# Shaping an antibody against Synechocystis slr1565

A methionine at the very start of the chain marked this site on slr1565, an uncharacterized protein from Synechocystis sp. The site also offered a strand with exposed backbone and a short helical stretch. The binder was an antibody Fv, made of heavy and light variable domains.

Target sequence: MLQLTPSAAQEIKRLQHSRQLTRHHFRLAVRPGGCAGWLYHLDFVPEITADDLEYESGGVTVLVDSQSAGYLHNLKLDYAEDLMGGGFRFTNPNAAQVCSCSLSFAPNLEKNL

Starting design: VH: EVQLVQSGAEVKKPGASVKVSCKASGYTFTDYEIHWVRQAPGQGLEWIGGIDPEDGSKVYRRKFQGRVTMTADTSTSTVYMELSSLRSEDTAVYYCARLDETRSFDVWGQGTLVTVSS VL: DVQVTQSPSSLSASVGDRVTITCRSSQSLISINGKNLLSWYLHKPGKAPQLLIYEASNRFSGVPDRFSGSGSGTDFTLTISSLQPEDFATYYCMQSWSGGPTFGQGTKVEIK

A model of the two together, with the target as the first chain:
Amino acid sequence: MLQLTPSAAQEIKRLQHSRQLTRHHFRLAVRPGGCAGWLYHLDFVPEITADDLEYESGGVTVLVDSQSAGYLHNLKLDYAEDLMGGGFRFTNPNAAQVCSCSLSFAPNLEKNL
Amino acid sequence: EVQLVQSGAEVKKPGASVKVSCKASGYTFTDYEIHWVRQAPGQGLEWIGGIDPEDGSKVYRRKFQGRVTMTADTSTSTVYMELSSLRSEDTAVYYCARLDETRSFDVWGQGTLVTVSS
Amino acid sequence: DVQVTQSPSSLSASVGDRVTITCRSSQSLISINGKNLLSWYLHKPGKAPQLLIYEASNRFSGVPDRFSGSGSGTDFTLTISSLQPEDFATYYCMQSWSGGPTFGQGTKVEIK
């Protein structure tokens, strides 16, 4: 299950309110790119599409397209200040490696069991 | 042994709501998601949504968004699914199922028949 | 969304027959860690579904070895090597990689 920490949920609500996007929907996506091969993409979108899954966590609805859903299984999204500046943090059990920018990751491949 | 035990059959009128319970035993309740799957008469299996009992995070199939609510009570190791604004096509057997670490449904409840008729 | 299509929708067979059911996905089901997230279920009226095969080819605990799964990416097969009387049921594949869990429409295996 995709999950938001209380601090991540609060920050999403704060951004949504401060940017006057209360009628928009928070989207979390994964796209090709970045130094590790896959980038997290966070956006507020005006419309839900037919391909979207709707997660509910911490009182926030998170839209995830079908292409992104697998890469985000059991992702935990947090918000905190860190050495790279304040921002969202991604704990992704599907990631073997995280780029130094913290916004991209590479897949975790396991041996056959 | 791991078990999911569901509440009994329900008969409802169109426009009513139904709440089905699913009690888990034999494992750490908060370690696994519980999902709901239904089968209408003469139809295949249809996924409805799922809940993570750890924090109450949920995912719903878009078809059911706005009509379905899932909750978890960790003190009783029970998940609930409530379906509102019932229609005759909601007549089905409703199953709860545990999603395992391979993203397969390894344990199923016995099913709950919900009949919607005037 | 991911489309999952089973073939055939029904078949008639005798005890001892070899039965093959196919499942096709509109998108690859190879997960980020290289596993095919497709599972197979057996369902009899009045009973809960039962997991047979997980990750395309692994038999679930207690499943007889006459059941085998194969395939990768978009094309998958369930094989019953010698059909037994208890195997007359409806079989479903399910994808769990992309989007929400999605079942095929089912394959009913009936007595000839």

All structures and effects described here came from computation, not from experiment. Numbering runs sequentially along each chain and follows no antibody scheme. Binder residues are labelled heavy or light, and all others belong to the target.

In the starting model, heavy Glu33, Asp52 and Val59 surrounded Met1, while heavy Lys58 and Tyr60 paired with the strand backbone at Glu56 and Glu54. Light CDR-L3 ran along the target from Ser66 to His73.

## 1. Heavy Val59Thr

Heavy Val59, in CDR-H2, rested against Met1, Leu53 and Tyr55. With threonine there, the design was neither a better nor a poorer predicted binder, and the start remained the running best. Threonine gave up Leu53 but hydrogen-bonded to the Glu54 backbone, which heavy Tyr60 released. The gains and losses may have cancelled.

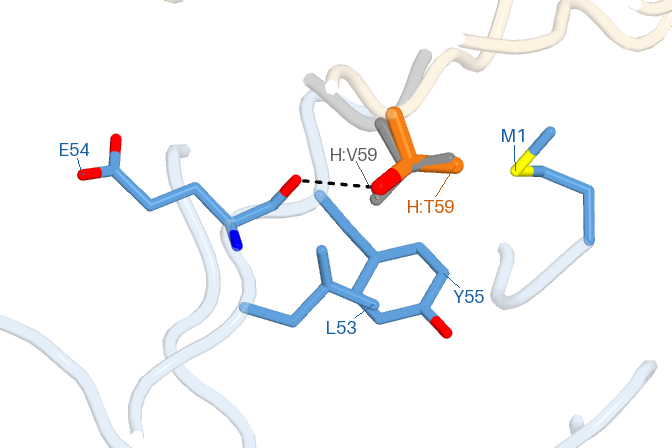
Heavy Val59Thr, with the old side chain in gray, the new one in orange, and target Met1, Leu53, Glu54 and Tyr55 in blue. Here and below, any dashes link polar atoms that lie close in one sampled model; a bond that most other predictions lack is treated as absent in the text.

## 2. Heavy Asp55Asn and light Ile32Leu

Heavy Asp55 hydrogen-bonded to Gln3, and light Ile32, in CDR-L1, touched Tyr71 and Asn94. The pair of mutations gave a better predicted binder, which became the running best. Light Leu32 kept those contacts, reached Pro107 and formed a backbone bond with Leu109. Heavy Asn55 still touched Gln3, without the hydrogen bond. Leucine's different branching may have suited this patch, although neither mutation was tested alone.

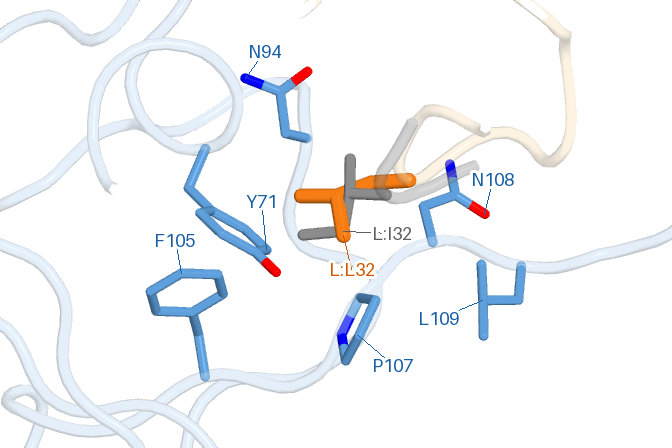
Light Ile32Leu beside target Tyr71, Asn94, Pro107 and Leu109.

## 3. Heavy Ser57Asp

Heavy Ser57, in CDR-H2, touched Met1 and hydrogen-bonded to the target's own Ser57. Aspartate left predicted binding about where it was and was not kept. It preserved the hydrogen bond and leaned on target Ser57 in place of Met1, apparently an even trade between small polar residues.

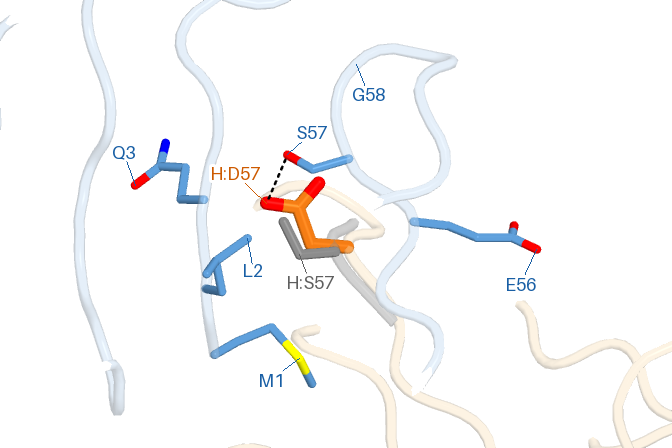
Heavy Ser57Asp near target Met1, Gln3 and Ser57.

## 4. Heavy Ser57Asp, heavy Asp100Thr and light Ser31Asp

The same mutation beside Met1 and target Ser57 was joined by changes at heavy Asp100 in CDR-H3 and light Ser31 in CDR-L1, neither in lasting contact with the target. This design was a better predicted binder, and all three mutations were carried forward. Heavy Asp57 behaved as before, and the other new residues formed no stable contacts, so the interface did not explain the gain.

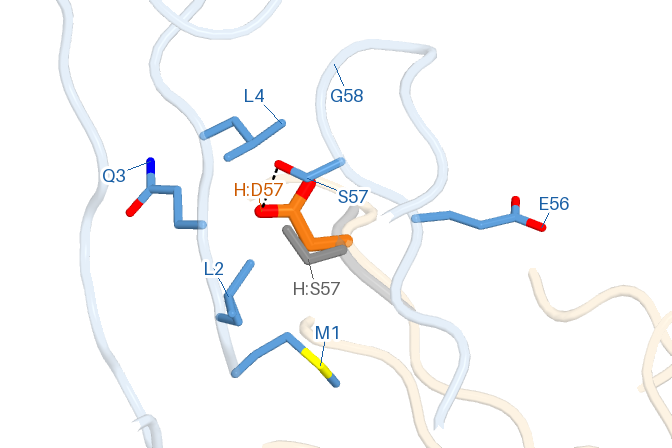
Heavy Ser57Asp with target Met1 to Leu4 and Glu56 to Gly58.

## 5. Heavy Ile51Phe and light Trp97His

Heavy Ile51 grazed Met1. Light Trp97, in CDR-L3, lay against Gly70 and Tyr71, its backbone bonded to Gly70 and His73. The result was a poorer predicted binder and was set aside. Histidine kept the backbone bonds but lost Tyr71, while phenylalanine still only brushed Met1. The smaller ring at light 97 may have covered too little surface.

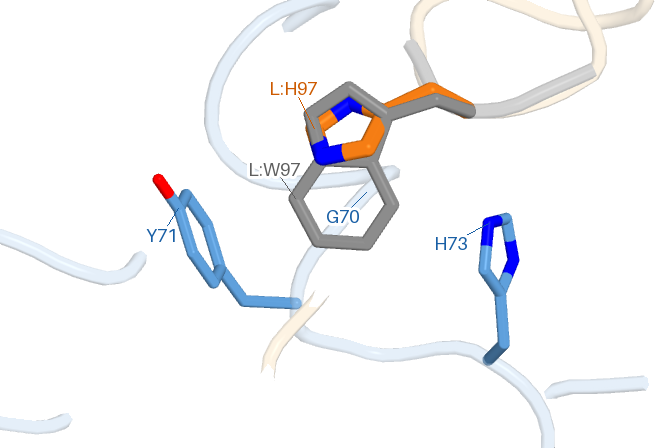
Light Trp97His beside target Gly70, Tyr71 and His73.

## 6. Heavy Asp57Ser, heavy Thr100Asp and light Pro101Ala

Two reversions accompanied a mutation in CDR-L3. Of the old residues, only heavy Asp57 held the target, at Ser57. The design was a comparable predicted binder, so the running best stood. Heavy Ser57 regained Met1, and light Trp97 and Gly99 lost backbone bonds. Tolerance of the reversions hinted that light Asp31 mattered in design 4, though the added alanine clouded that inference.

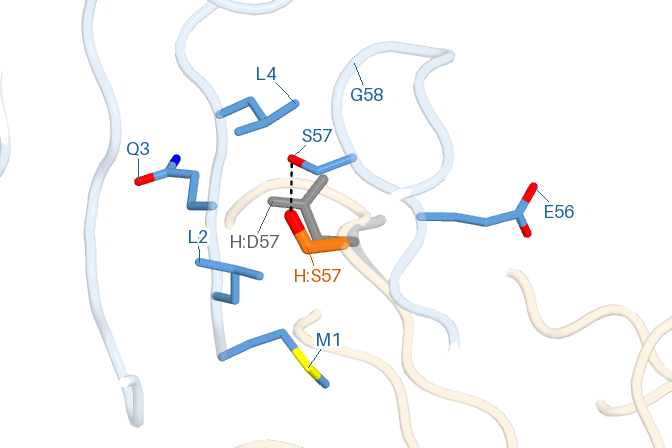
Heavy Asp57Ser near target Met1, Gln3 and Ser57.

## 7. Heavy Glu33Phe, heavy Val59Trp and light Trp97Tyr

Heavy Glu33, in CDR-H1, hydrogen-bonded to the Met1 backbone. Heavy Val59 touched Met1, Leu53 and Tyr55, and light Trp97 covered Gly70 and Tyr71. A far poorer predicted binder resulted and was dropped. It could not be placed reliably on the target, so its contacts were unknown. Large rings may have crowded Met1 while removing a polar partner.

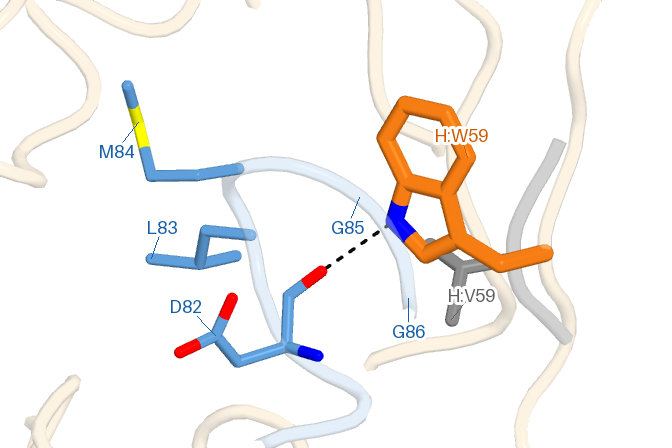
Heavy Val59Trp, with the old binder laid onto the new pose and target Asp82 to Gly86 drawn.

## 8. Light Asn33Val and light Gly99Phe

Light Asn33 had no regular partner, whereas light Gly99 shared a backbone bond with Ser66. Mutating both produced a much poorer predicted binder, which was discarded. Valine touched Asn94, Asn108 and Lys111, and phenylalanine reached Leu2, Tyr55, Val64, Leu72 and His73. However, heavy Asp52 and Val59 lost Met1, and heavy Trp47 lost Leu53. The new bulk probably made its contacts by displacing the heavy chain.

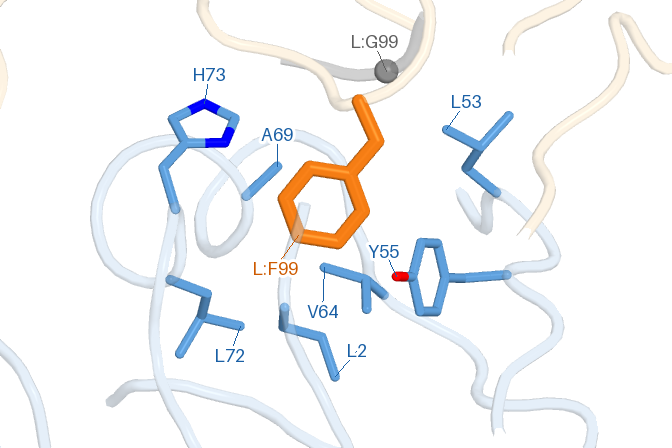
Light Gly99Phe among target Leu2, Tyr55, Val64, Leu72 and His73, with the old binder laid onto the new pose.

## 9. Heavy Asn55His and light Trp97Asn

Heavy Asn55 now only skimmed Gln3, while light Trp97 lay over Gly70 and Tyr71. Against the running best, this was a far poorer predicted binder. Histidine hydrogen-bonded to Gln3, but light Asn97 retained only the backbone bond to His73, and light Gly99 released Ser66. A small amide was probably no substitute for the broad indole ring.

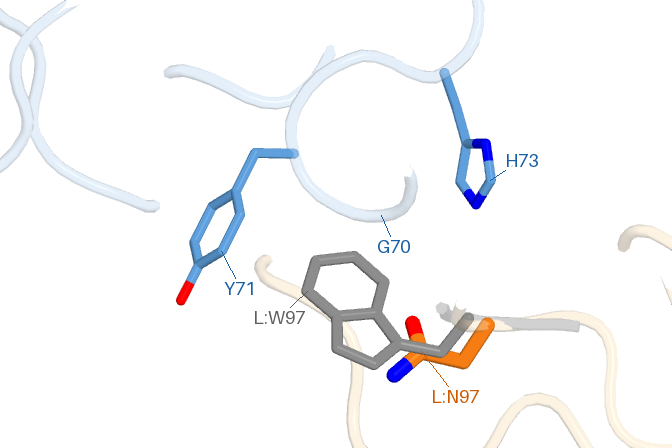
Light Trp97Asn beside target Gly70, Tyr71 and His73.

## 10. Heavy Thr102Ser

Heavy Thr102, in CDR-H3, made no persistent contact. Serine gave about as good a predicted binder and was not adopted. It too stayed clear of the target, suggesting that the lost methyl group mattered little.

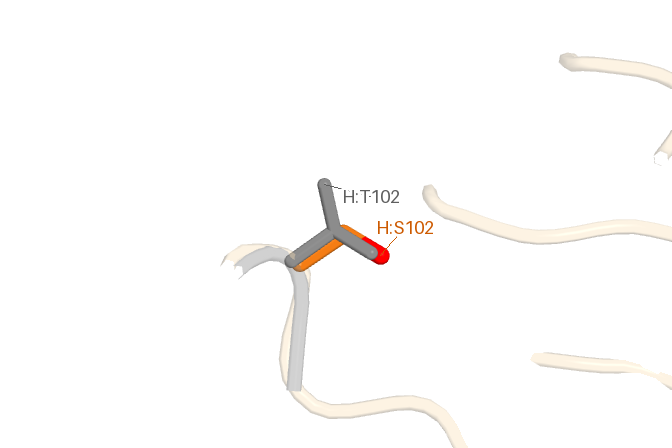
Heavy Thr102Ser, with no target residue near enough to draw.

## 11. Heavy Glu33Ile, light Ser96Leu and light Trp97Ser

Heavy Glu33 held Met1, light Ser96 brushed His73, and light Trp97 covered Gly70 and Tyr71. These mutations made a much poorer predicted binder and were rejected. No dependable arrangement of the complex emerged. Removing a hydrogen-bonding group from one chain and an aromatic surface from the other may have loosened both footholds.

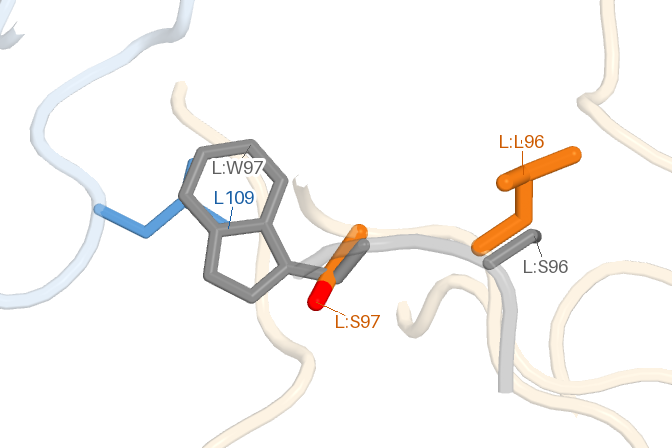
Light Trp97Ser and Ser96Leu near target Leu109, with the old binder laid onto the new pose.

## 12. Heavy Leu99Tyr, heavy Glu101Asp and light Asn33Ser

None of these residues, in CDR-H3 and CDR-L1, touched the target consistently. The design proved a poorer predicted binder, leaving the running best in place. Light Ser33 hydrogen-bonded to Asn112 and heavy Tyr99 grazed His73, but heavy Arg103 lost its bond to His73 and light Trp97 its backbone bond to Gly70. Tyrosine may have disturbed the arrangement around His73.

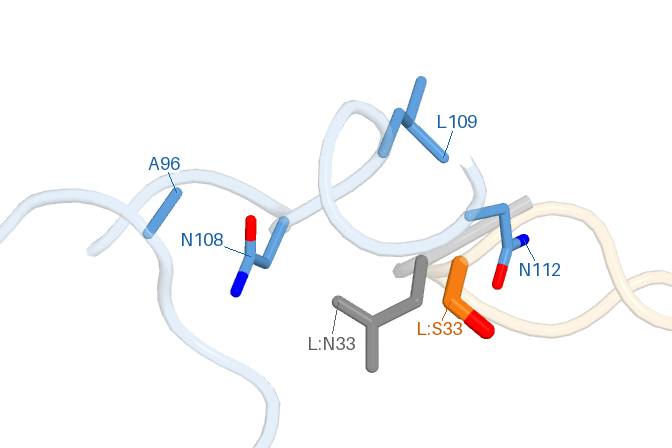
Light Asn33Ser near target Ala96, Asn108, Leu109 and Asn112.

## 13. Heavy Asp52Met, heavy Val59Tyr and light Ser98Phe

Heavy Asp52 and Val59 flanked Met1, and light Ser98 hydrogen-bonded to the Ser66 backbone. Enlarging all three yielded a far poorer predicted binder, and none was kept. The new heavy residues still touched Met1, but heavy Tyr59 and Trp47 missed Leu53, and heavy Tyr60 lost its pairing with Glu54. Light Phe98 exchanged the hydrogen bond for contact with Gln67. The extra volume plausibly pushed the binder off the strand.

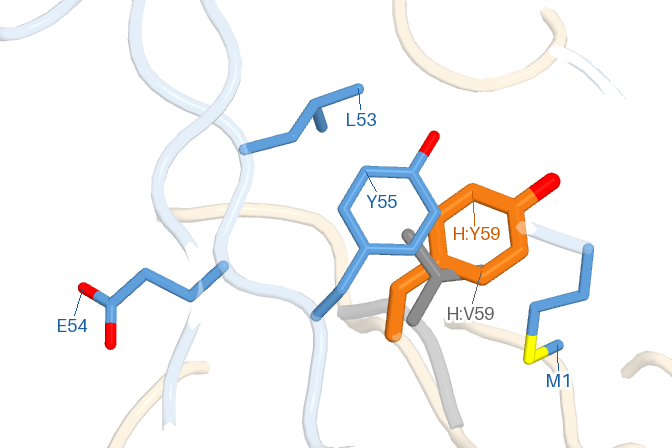
Heavy Val59Tyr beside target Met1, Leu53, Glu54 and Tyr55.

## 14. Heavy Arg103Tyr and light Gly100Met

Heavy Arg103, in CDR-H3, lay against His73 and hydrogen-bonded to it, while light Gly100 just reached Leu53. The outcome was a poorer predicted binder, which was not carried forward. Tyrosine still touched His73 but bonded to Asn74, and methionine only skimmed Asp51 and Leu53. Light Ser98 and Gly99 lost their bonds to Ser66, perhaps because replacing glycine reshaped the loop.

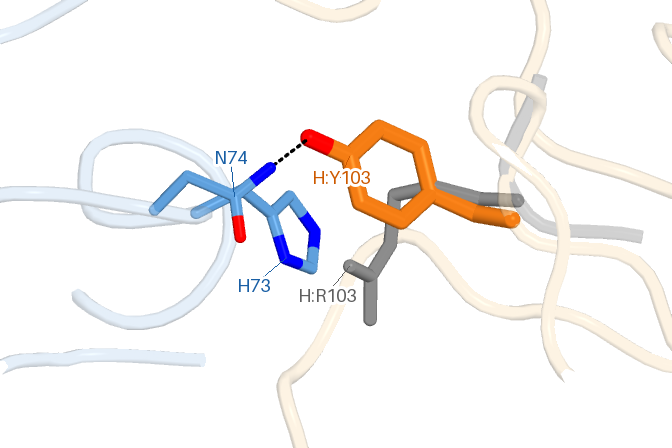
Heavy Arg103Tyr beside target His73 and Asn74.

## 15. Heavy Val59Met, light Leu32Ser and light Trp97Leu

Heavy Val59 sat against Met1, Leu53 and Tyr55, while light Leu32 and Trp97 shared Tyr71. This combination was a much poorer predicted binder than the running best. Its position on the target was too uncertain to assign contacts. Shrinking both partners of Tyr71 was a possible cause, as was the longer side chain at heavy 59.

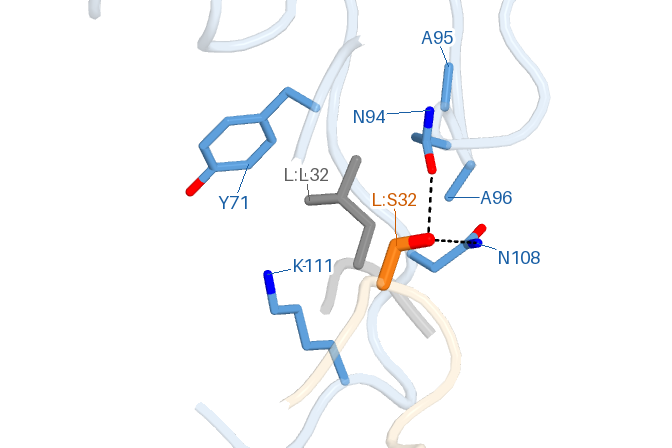
Light Leu32Ser with target Tyr71, Asn94, Asn108 and Lys111.

## 16. Light Pro101Gly

Light Pro101, in CDR-L3, had no sustained contact with the target. Glycine made the design a better predicted binder and the new running best. It formed no steady contact itself, but light Val2 gained Ser66, light Leu32 reached Phe105, and the light Ser96 backbone bonded to His73. Light Ser98 and Gly99 gave up their bonds to Ser66, and heavy Val59 lost Leu53. Glycine's flexibility may have let the loop resettle. Alanine, which is less flexible, had brought no gain, although it came with other mutations.

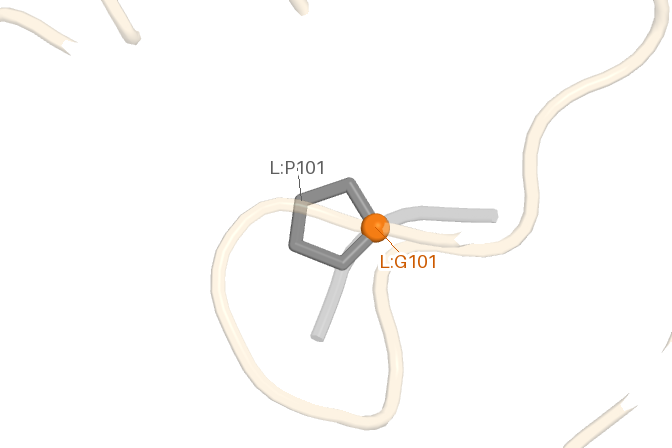
Light Pro101Gly, with no target residue within drawing range.

## What the target wanted from a binder

Design 16 was the overall best, a far better predicted binder than the start, with a confidently modelled interface. It carried heavy Asp55Asn, Ser57Asp and Asp100Thr, and light Ser31Asp, Ile32Leu and Pro101Gly.

Final design: VH: EVQLVQSGAEVKKPGASVKVSCKASGYTFTDYEIHWVRQAPGQGLEWIGGIDPENGDKVYRRKFQGRVTMTADTSTSTVYMELSSLRSEDTAVYYCARLTETRSFDVWGQGTLVTVSS VL: DVQVTQSPSSLSASVGDRVTITCRSSQSLIDLNGKNLLSWYLHKPGKAPQLLIYEASNRFSGVPDRFSGSGSGTDFTLTISSLQPEDFATYYCMQSWSGGGTFGQGTKVEIK

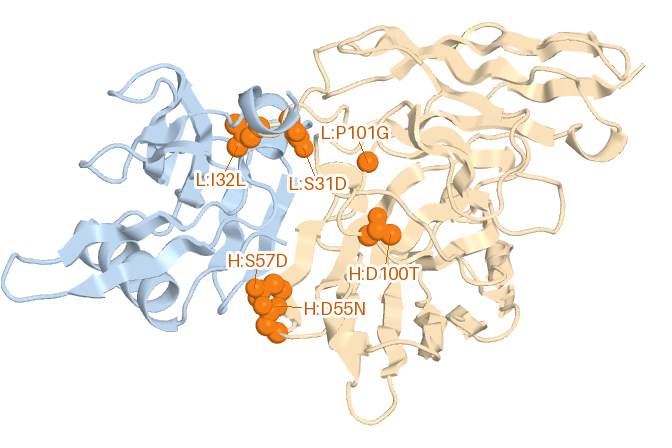
The whole final complex, with the target in pale blue, the binder in pale orange, and side chains that differ from the start as orange spheres.

On the heavy chain, the predictions favored keeping Glu33 and Asp52 around the target's Met1, with a compact valine or threonine at heavy 59. The backbones of heavy Lys58 and Tyr60 paired with the target strand, heavy 57 accepted serine or aspartate, and heavy Arg103 supplied a long hydrogen-bonding partner for His73.

On the light chain, they favored leucine at 32 and tryptophan at 97 around the target's Tyr71, with glycines at light 99 to 101. Every design that replaced light Trp97 was a poorer predicted binder, though each carried other mutations too.

The combinations to avoid, by these predictions, added bulk around Met1, filled the glycine-rich part of CDR-L3, or stripped the cover from Tyr71. New contacts did not make up for unseating the heavy chain from Met1 or the neighboring strand.